User: The site on this bacterial HEPN domain-containing protein mixes greasy side chains with exposed backbone groups. How can a helical minibinder cover the former without leaving the latter short of hydrogen-bond partners?

Target: MALKLIQQDVSTLREAYEERKEEYDTLRAAGKWSGAVLYAGTLLELVLKLAICKHLGVANLPVAFQVHDLEFLLYCSGQQGAFSSNIVLQKNFRFIVDHWSTSLRYEGAACSKQEADEFDRALFDSASGVITFLTQYF

Starting binder: SEKEEEEEEIIREELKAIKKNFELIIKENEGDSELILKYFDAQKKGLEKQLEEAEKEDDDEENRFYKKLLKKHLKFVDELEDEYKKLVAKS

Here is the predicted structure of the unmutated complex.
Amino acid sequence: MALKLIQQDVSTLREAYEERKEEYDTLRAAGKWSGAVLYAGTLLELVLKLAICKHLGVANLPVAFQVHDLEFLLYCSGQQGAFSSNIVLQKNFRFIVDHWSTSLRYEGAACSKQEADEFDRALFDSASGVITFLTQYF
Amino acid sequence: SEKEEEEEEIIREELKAIKKNFELIIKENEGDSELILKYFDAQKKGLEKQLEEAEKEDDDEENRFYKKLLKKHLKFVDELEDEYKKLVAKS
Repeated sequence: MALKLIQQDVSTLREAYEERKEEYDTLRAAGKWSGAVLYAGTLLELVLKLAICKHLGVANLPVAFQVHDLEFLLYCSGQQGAFSSNIVLQKNFRFIVDHWSTSLRYEGAACSKQEADEFDRALFDSASGVITFLTQYF
Repeated sequence: SEKEEEEEEIIREELKAIKKNFELIIKENEGDSELILKYFDAQKKGLEKQLEEAEKEDDDEENRFYKKLLKKHLKFVDELEDEYKKLVAKS
């Protein structure tokens, strides 16, 4: 909170997502698995905030939604019902919530390629990735 | 004061967005009152957690306004939930 209530509008959030995704892809291509996984929660947070803006039809993310709580953001996006009715999607979301944390930034080579691939599938699998699903409405 | 008027306008705009959020949730899930009530419950619990975290921070001007906004938000969600429950009970 003290870091800021910076303007979070759709164009800024979209640009941030594109930049973070490029960084994520670059890290994966370089075999920097722990670094790539560190981006996983941030990528999902940005997409959820975009989904909230789309759900509300607004250009500026309301201050009340300028948070990091992924589960809260999912409910605010109106998408919890879709996740509850799709067990693979729900499991992928739960995996990210349960295994991702900002404390990962303080660990060196904490993640193997196999672990990084689990995050990548949970986010980006063409059939069941959480981001894949959320962005189909963009 | 001018600052107080600005803060009240921000709060009013935020509450309008919150109301629209639940109106859409209700419309999109028509007929599933149990799921709609879960949306209310989860959002209230999330706001309570955010307020709890804000209570731990230094009480500067920004944090005081943020806590005020969270309290207004939480109260409004509770009021919207009560209104929804009355509609369901009458149908």

Reply: That depends on the fit of each side chain. All structures and binding effects here are computed rather than measured. Every swap is in the binder, and each mutant is compared with the parent sequence, the best design so far.

User: Does E14->I bring about stronger binding than the starting design's?

Reply: No, predicted binding weakens greatly. In the binder's first helix, E14 rests against target P62 and V63 and hydrogen-bonds to the backbone of V63 and A64. Isoleucine's side chain cannot make those bonds, which may be why no reliable complex emerges.

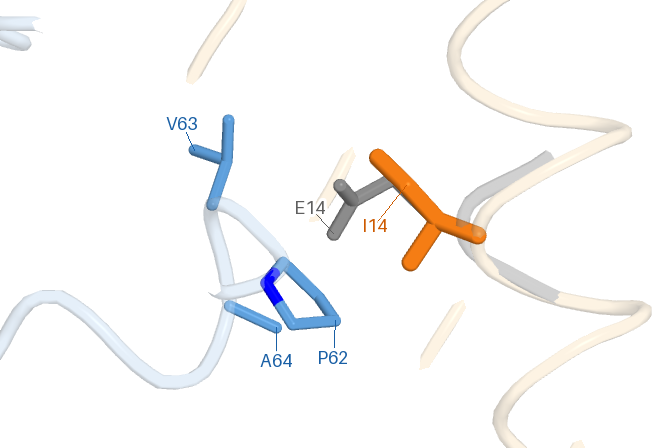
E14->I overlaid on the earlier pose near target P62, V63 and A64, with the old side chain gray, the new orange and target residues blue. In every panel, a dashed line is a polar contact in that particular model; the text goes by what most predictions agree on, which may be fewer bonds.

User: How does K20->E look for binding?

Reply: Poor; modelled binding deteriorates sharply. First-helix K20 lies along target L56 and hydrogen-bonds to its backbone, whereas glutamate only grazes it. The likely problem is that a carboxylate cannot donate a hydrogen bond as lysine does.

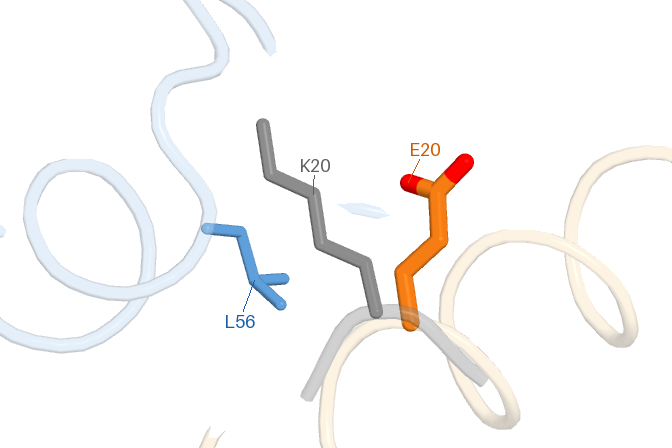
K20->E beside target L56.

User: Summarise the binding consequence of E14->Q + E52->K.

Reply: Enhanced binding is predicted, and this becomes the parent sequence. Q14 keeps the contact with target P62 and the backbone bond to V63, though not to A64. The binder shifts, bringing its I10 against target L3 and Q7 and its I18 against A64. Second-helix position 52 has no lasting contact either way, but neither swap is tested alone.

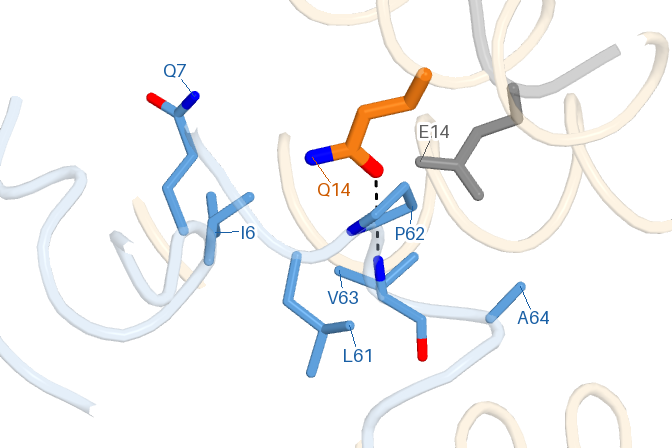
E14->Q near target P62, V63 and A64.

User: Does Q43->M bring about stronger binding than the parent sequence's?

Reply: Yes, stronger binding is predicted, and the swap is kept. From the second helix, glutamine touches target F72, while methionine reaches A64 and F65 as well. A flexible, nonpolar chain probably suits this hydrophobic patch better than an amide, which is costly to strip of water.

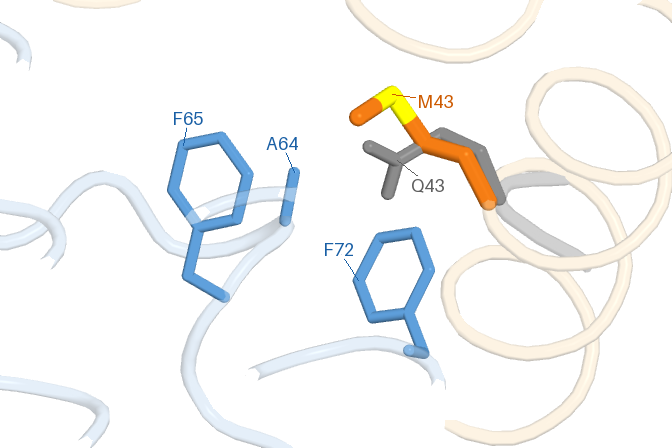
Q43->M among target A64, F65 and F72.

User: How does A17->L look?

Reply: Poor; computed binding deteriorates. First-helix A17 only skims target L56, V58 and P62. Leucine meets P62 properly, but binder L35 loses target Y75, and binder Y39 and A42 lose F72. The extra bulk may lever the second helix away.

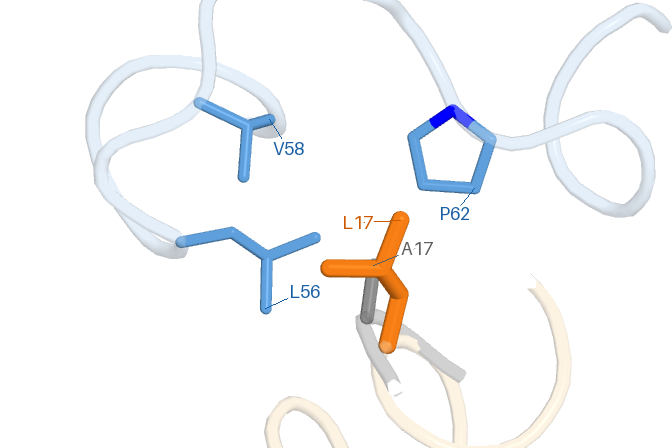
A17->L beside target L56, V58 and P62.

User: Summarise the effect of E28->H + L35->F + L70->M.

Reply: Greatly reduced binding is predicted, with no dependable docked arrangement. In the parent sequence, E28 hydrogen-bonds to target H55, L35 touches target Y75, and L70 touches target V63. With all three helices altered together, the cause cannot be singled out.

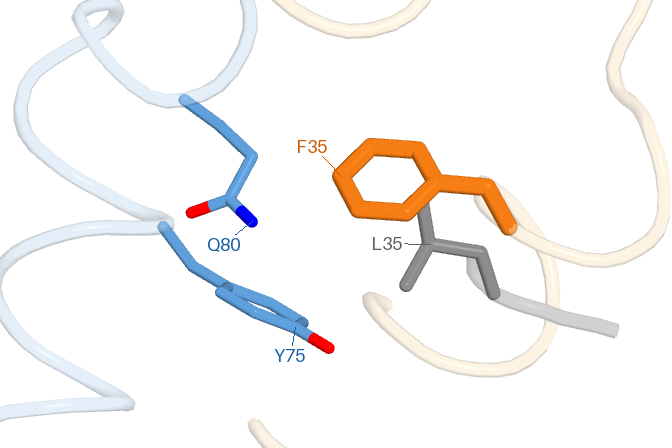
L35->F near target Y75 and Q80.

User: Does S91->N strengthen binding?

Reply: No; predicted binding roughly matches the parent sequence, which stays. This is the binder's last residue, in a loop, and neither side chain holds a contact with the target.

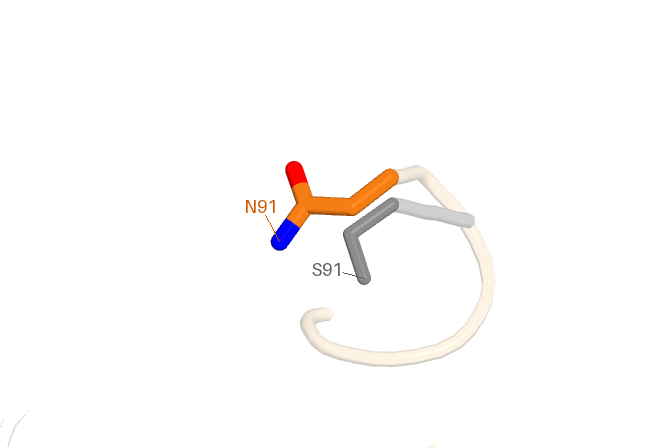
S91->N, with no target residue close enough to draw.

User: How does N21->F + L35->H + Q50->V look?

Reply: Poor; modelled binding falls steeply. First-helix N21 touches target L56 and F65 and hydrogen-bonds to the C76 backbone; phenylalanine touches all three without the bond. On the second helix, H35 gives up target Y75, and V50 loses glutamine's bond to the target V63 backbone. Any of these losses could contribute.

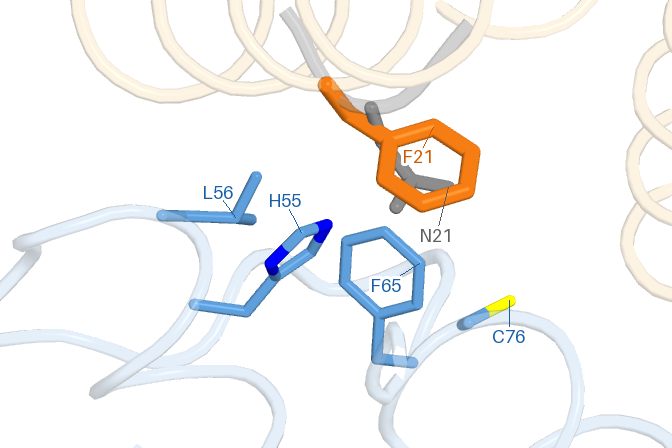
N21->F among target H55, L56, F65 and C76.

User: Summarise what A17->P + E62->K + Y66->S does to binding.

Reply: Much reduced binding is expected. P17 meets target V58 and P62, but proline tends to distort helices. On the third helix, position 62 trades target M1 and A2, including a backbone bond, for K4, and position 66 trades target I6 for L5. Binder E28 also loses its bond to target H55, so the damage may have several sources.

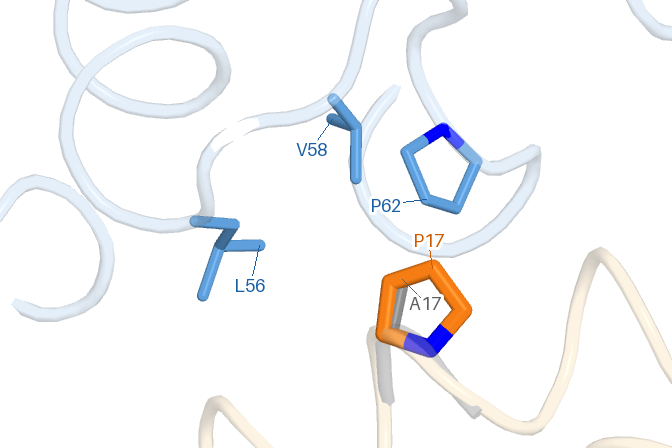
A17->P beside target L56, V58 and P62.

User: Does Q14->N + N21->I give stronger binding?

Reply: No, predicted binding weakens greatly. The shorter N14 retains glutamine's contacts, while I21 touches target L56, F65 and C76 without asparagine's backbone bond. Binder E28 loses its bond to target H55, and binder L35 leaves Y75, suggesting that the pair disturbs how the helices sit.

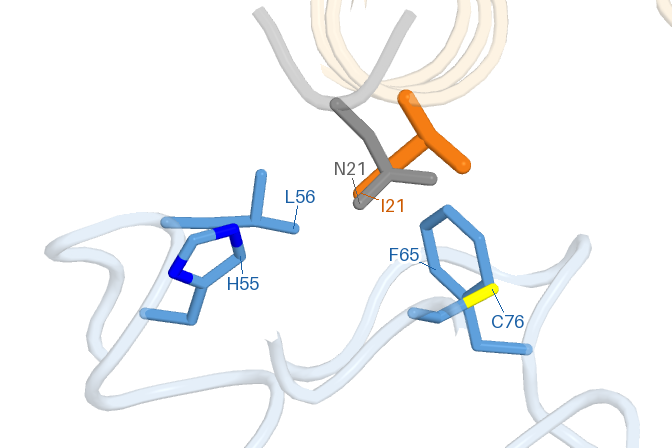
N21->I among target H55, L56, F65 and C76.

User: How does E9->R + Q50->M look?

Reply: Unremarkable, with computed binding about unchanged, so neither swap is kept. First-helix position 9 stays clear of the target. M50 replaces a backbone hydrogen bond to target V63 with nonpolar contact on the same residue, perhaps an even trade.

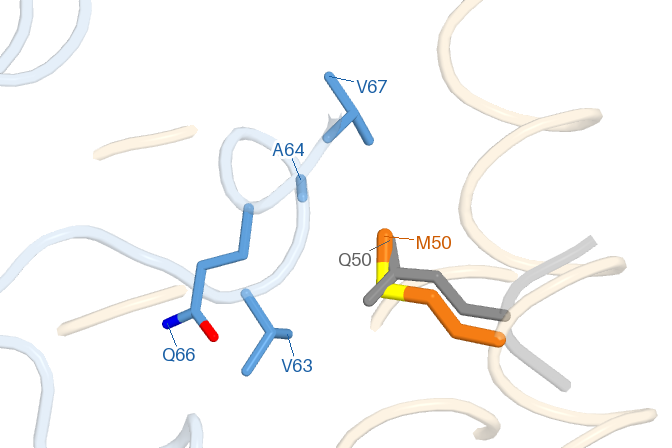
Q50->M near target V63, A64, Q66 and V67.

User: Summarise the binding consequence of A17->F.

Reply: Sharply reduced binding is predicted. The ring presses against target V58 and P62, which alanine only brushes, and the binder shifts. Its N21 loses target L56, its M43 loses target F65, and its Q50 loses the bond to target V63. As with leucine, a local gain seems to cost the wider fit.

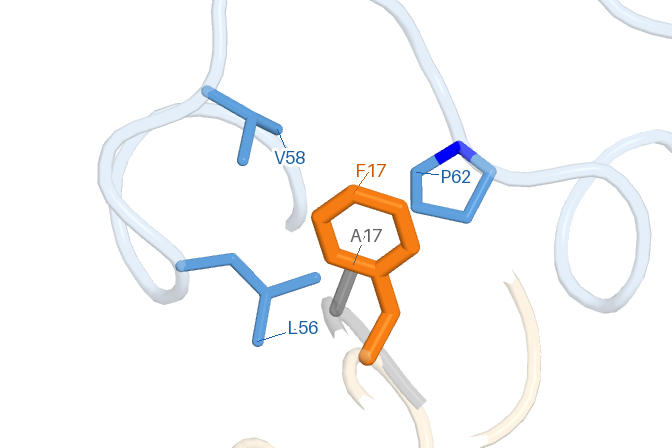
A17->F beside target L56, V58 and P62.

User: Does E28->H + E62->R + H73->F bring about stronger binding?

Reply: No, modelled binding weakens severely. H28 lacks glutamate's bond to target H55, and R62 abandons target M1 and A2, merely skimming L5 and I6. Third-helix position 73 moves from target V63 to A64 as the binder repositions. Both glutamates may matter, though neither is changed alone.

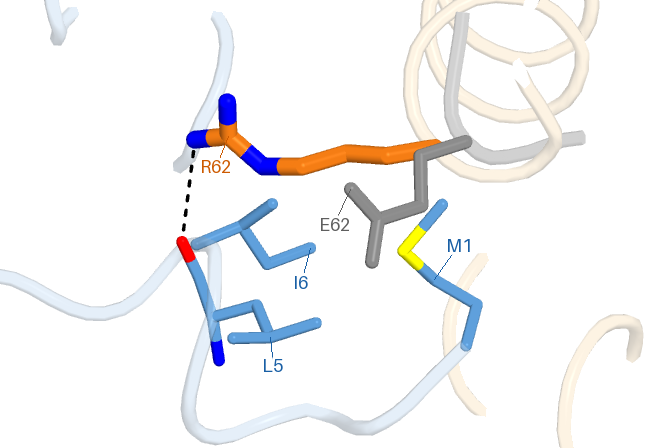
E62->R near target M1, L5 and I6, with the old binder overlaid on the new pose.

User: How does E6->L + I10->L + L70->M look?

Reply: Poor; predicted binding deteriorates badly. In the first helix, position 6 loses its faint touch on target L3, and position 10 exchanges target Q7 for glancing contact with L3 and I6. M70 still meets target V63. Binder Y39 loses target F72 and C76, and binder M43 loses A64, so the cost may arise far from the swaps.

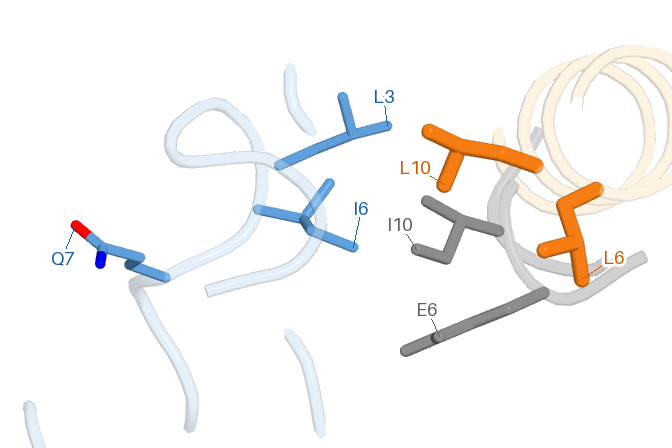
I10->L + E6->L near target L3, I6 and Q7.

User: Summarise the effect of N21->A + F22->W + Y39->L.

Reply: Enhanced binding is predicted, making this the parent sequence. A21 keeps target L56 but gives up F65 and the C76 backbone bond. Second-helix position 39 moves from target F72 and C76 to Y75, and position 22 has no stable target contact before or after. The contacts do not readily explain the gain. Smaller residues at 21 and 39 might let the helices settle better, but no single swap can take the credit.

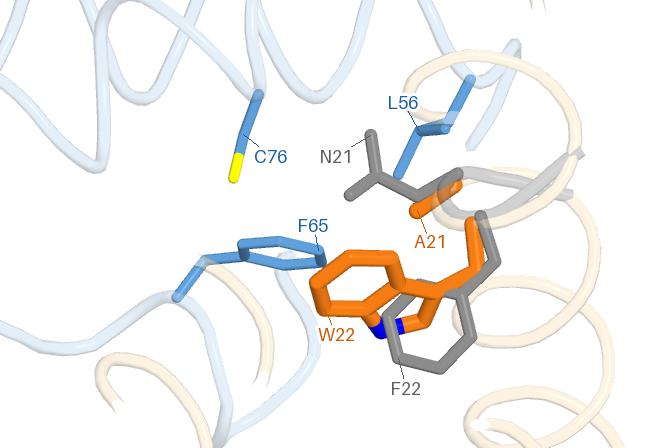
N21->A + F22->W with target L56, F65 and C76.

User: Does E6->W + L35->V strengthen binding?

Reply: No; expected binding is about level with the parent sequence, which stays. Binder E6 grazes target M1, whereas tryptophan lies against L3, and V35 keeps leucine's contact with target Y75. Binder N29 and L39 gain target Y75 and F72 respectively, so added contacts need not improve a prediction.

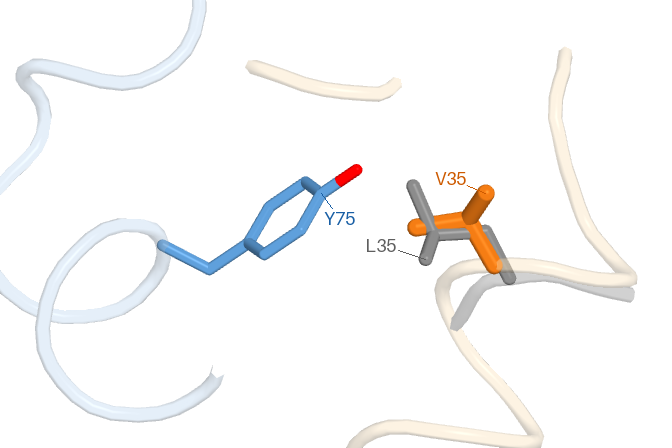
L35->V beside target Y75.

User: Which design is best overall?

Reply: The one carrying E14->Q + N21->A + F22->W + Y39->L + Q43->M + E52->K. It is predicted to bind far better than the start, with a confidently modelled interface.

Its sequence: SEKEEEEEEIIREQLKAIKKAWELIIKENEGDSELILKLFDAMKKGLEKQLKEAEKEDDDEENRFYKKLLKKHLKFVDELEDEYKKLVAKS

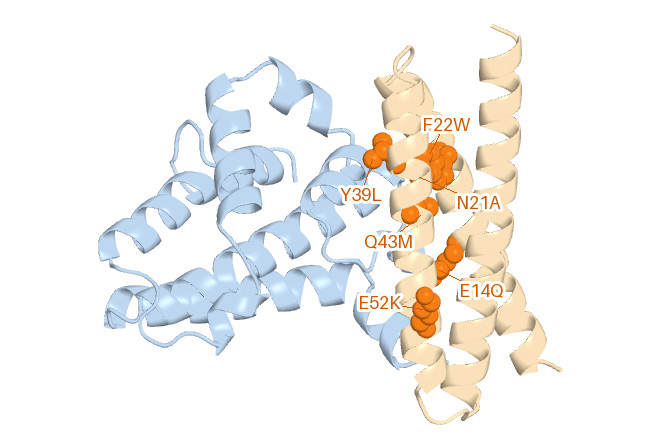
The final complex, with the target pale blue, the binder pale orange and side chains that differ from the start as orange spheres.

User: What does this target want from a binder?

Reply: The predictions favor a nonpolar core with well-placed hydrogen bonds around it. Binder M43 covers target A64, F65 and F72, and is the one improvement traced to a single swap. Binder I18, A42 and L47 share that patch, binder L35 and L39 meet target Y75, and binder L69, L70 and H73 gather around target V63.

Among polar groups, they favor a hydrogen-bonding side chain such as glutamine at binder position 14 for the target V63 backbone, and lysine at 20 for the target L56 backbone. Binder E28, facing target H55, and E62, near the target's N-terminus, look worth keeping, though that evidence comes from combined swaps. Binder position 50 appears to accept glutamine or methionine.

They also favor small residues on the binder's first helix: alanine at 17 and, less certainly, at 21. The things to avoid are isoleucine at 14, a charge reversal at 20, and bulk that gains a local contact while unseating the rest of the interface.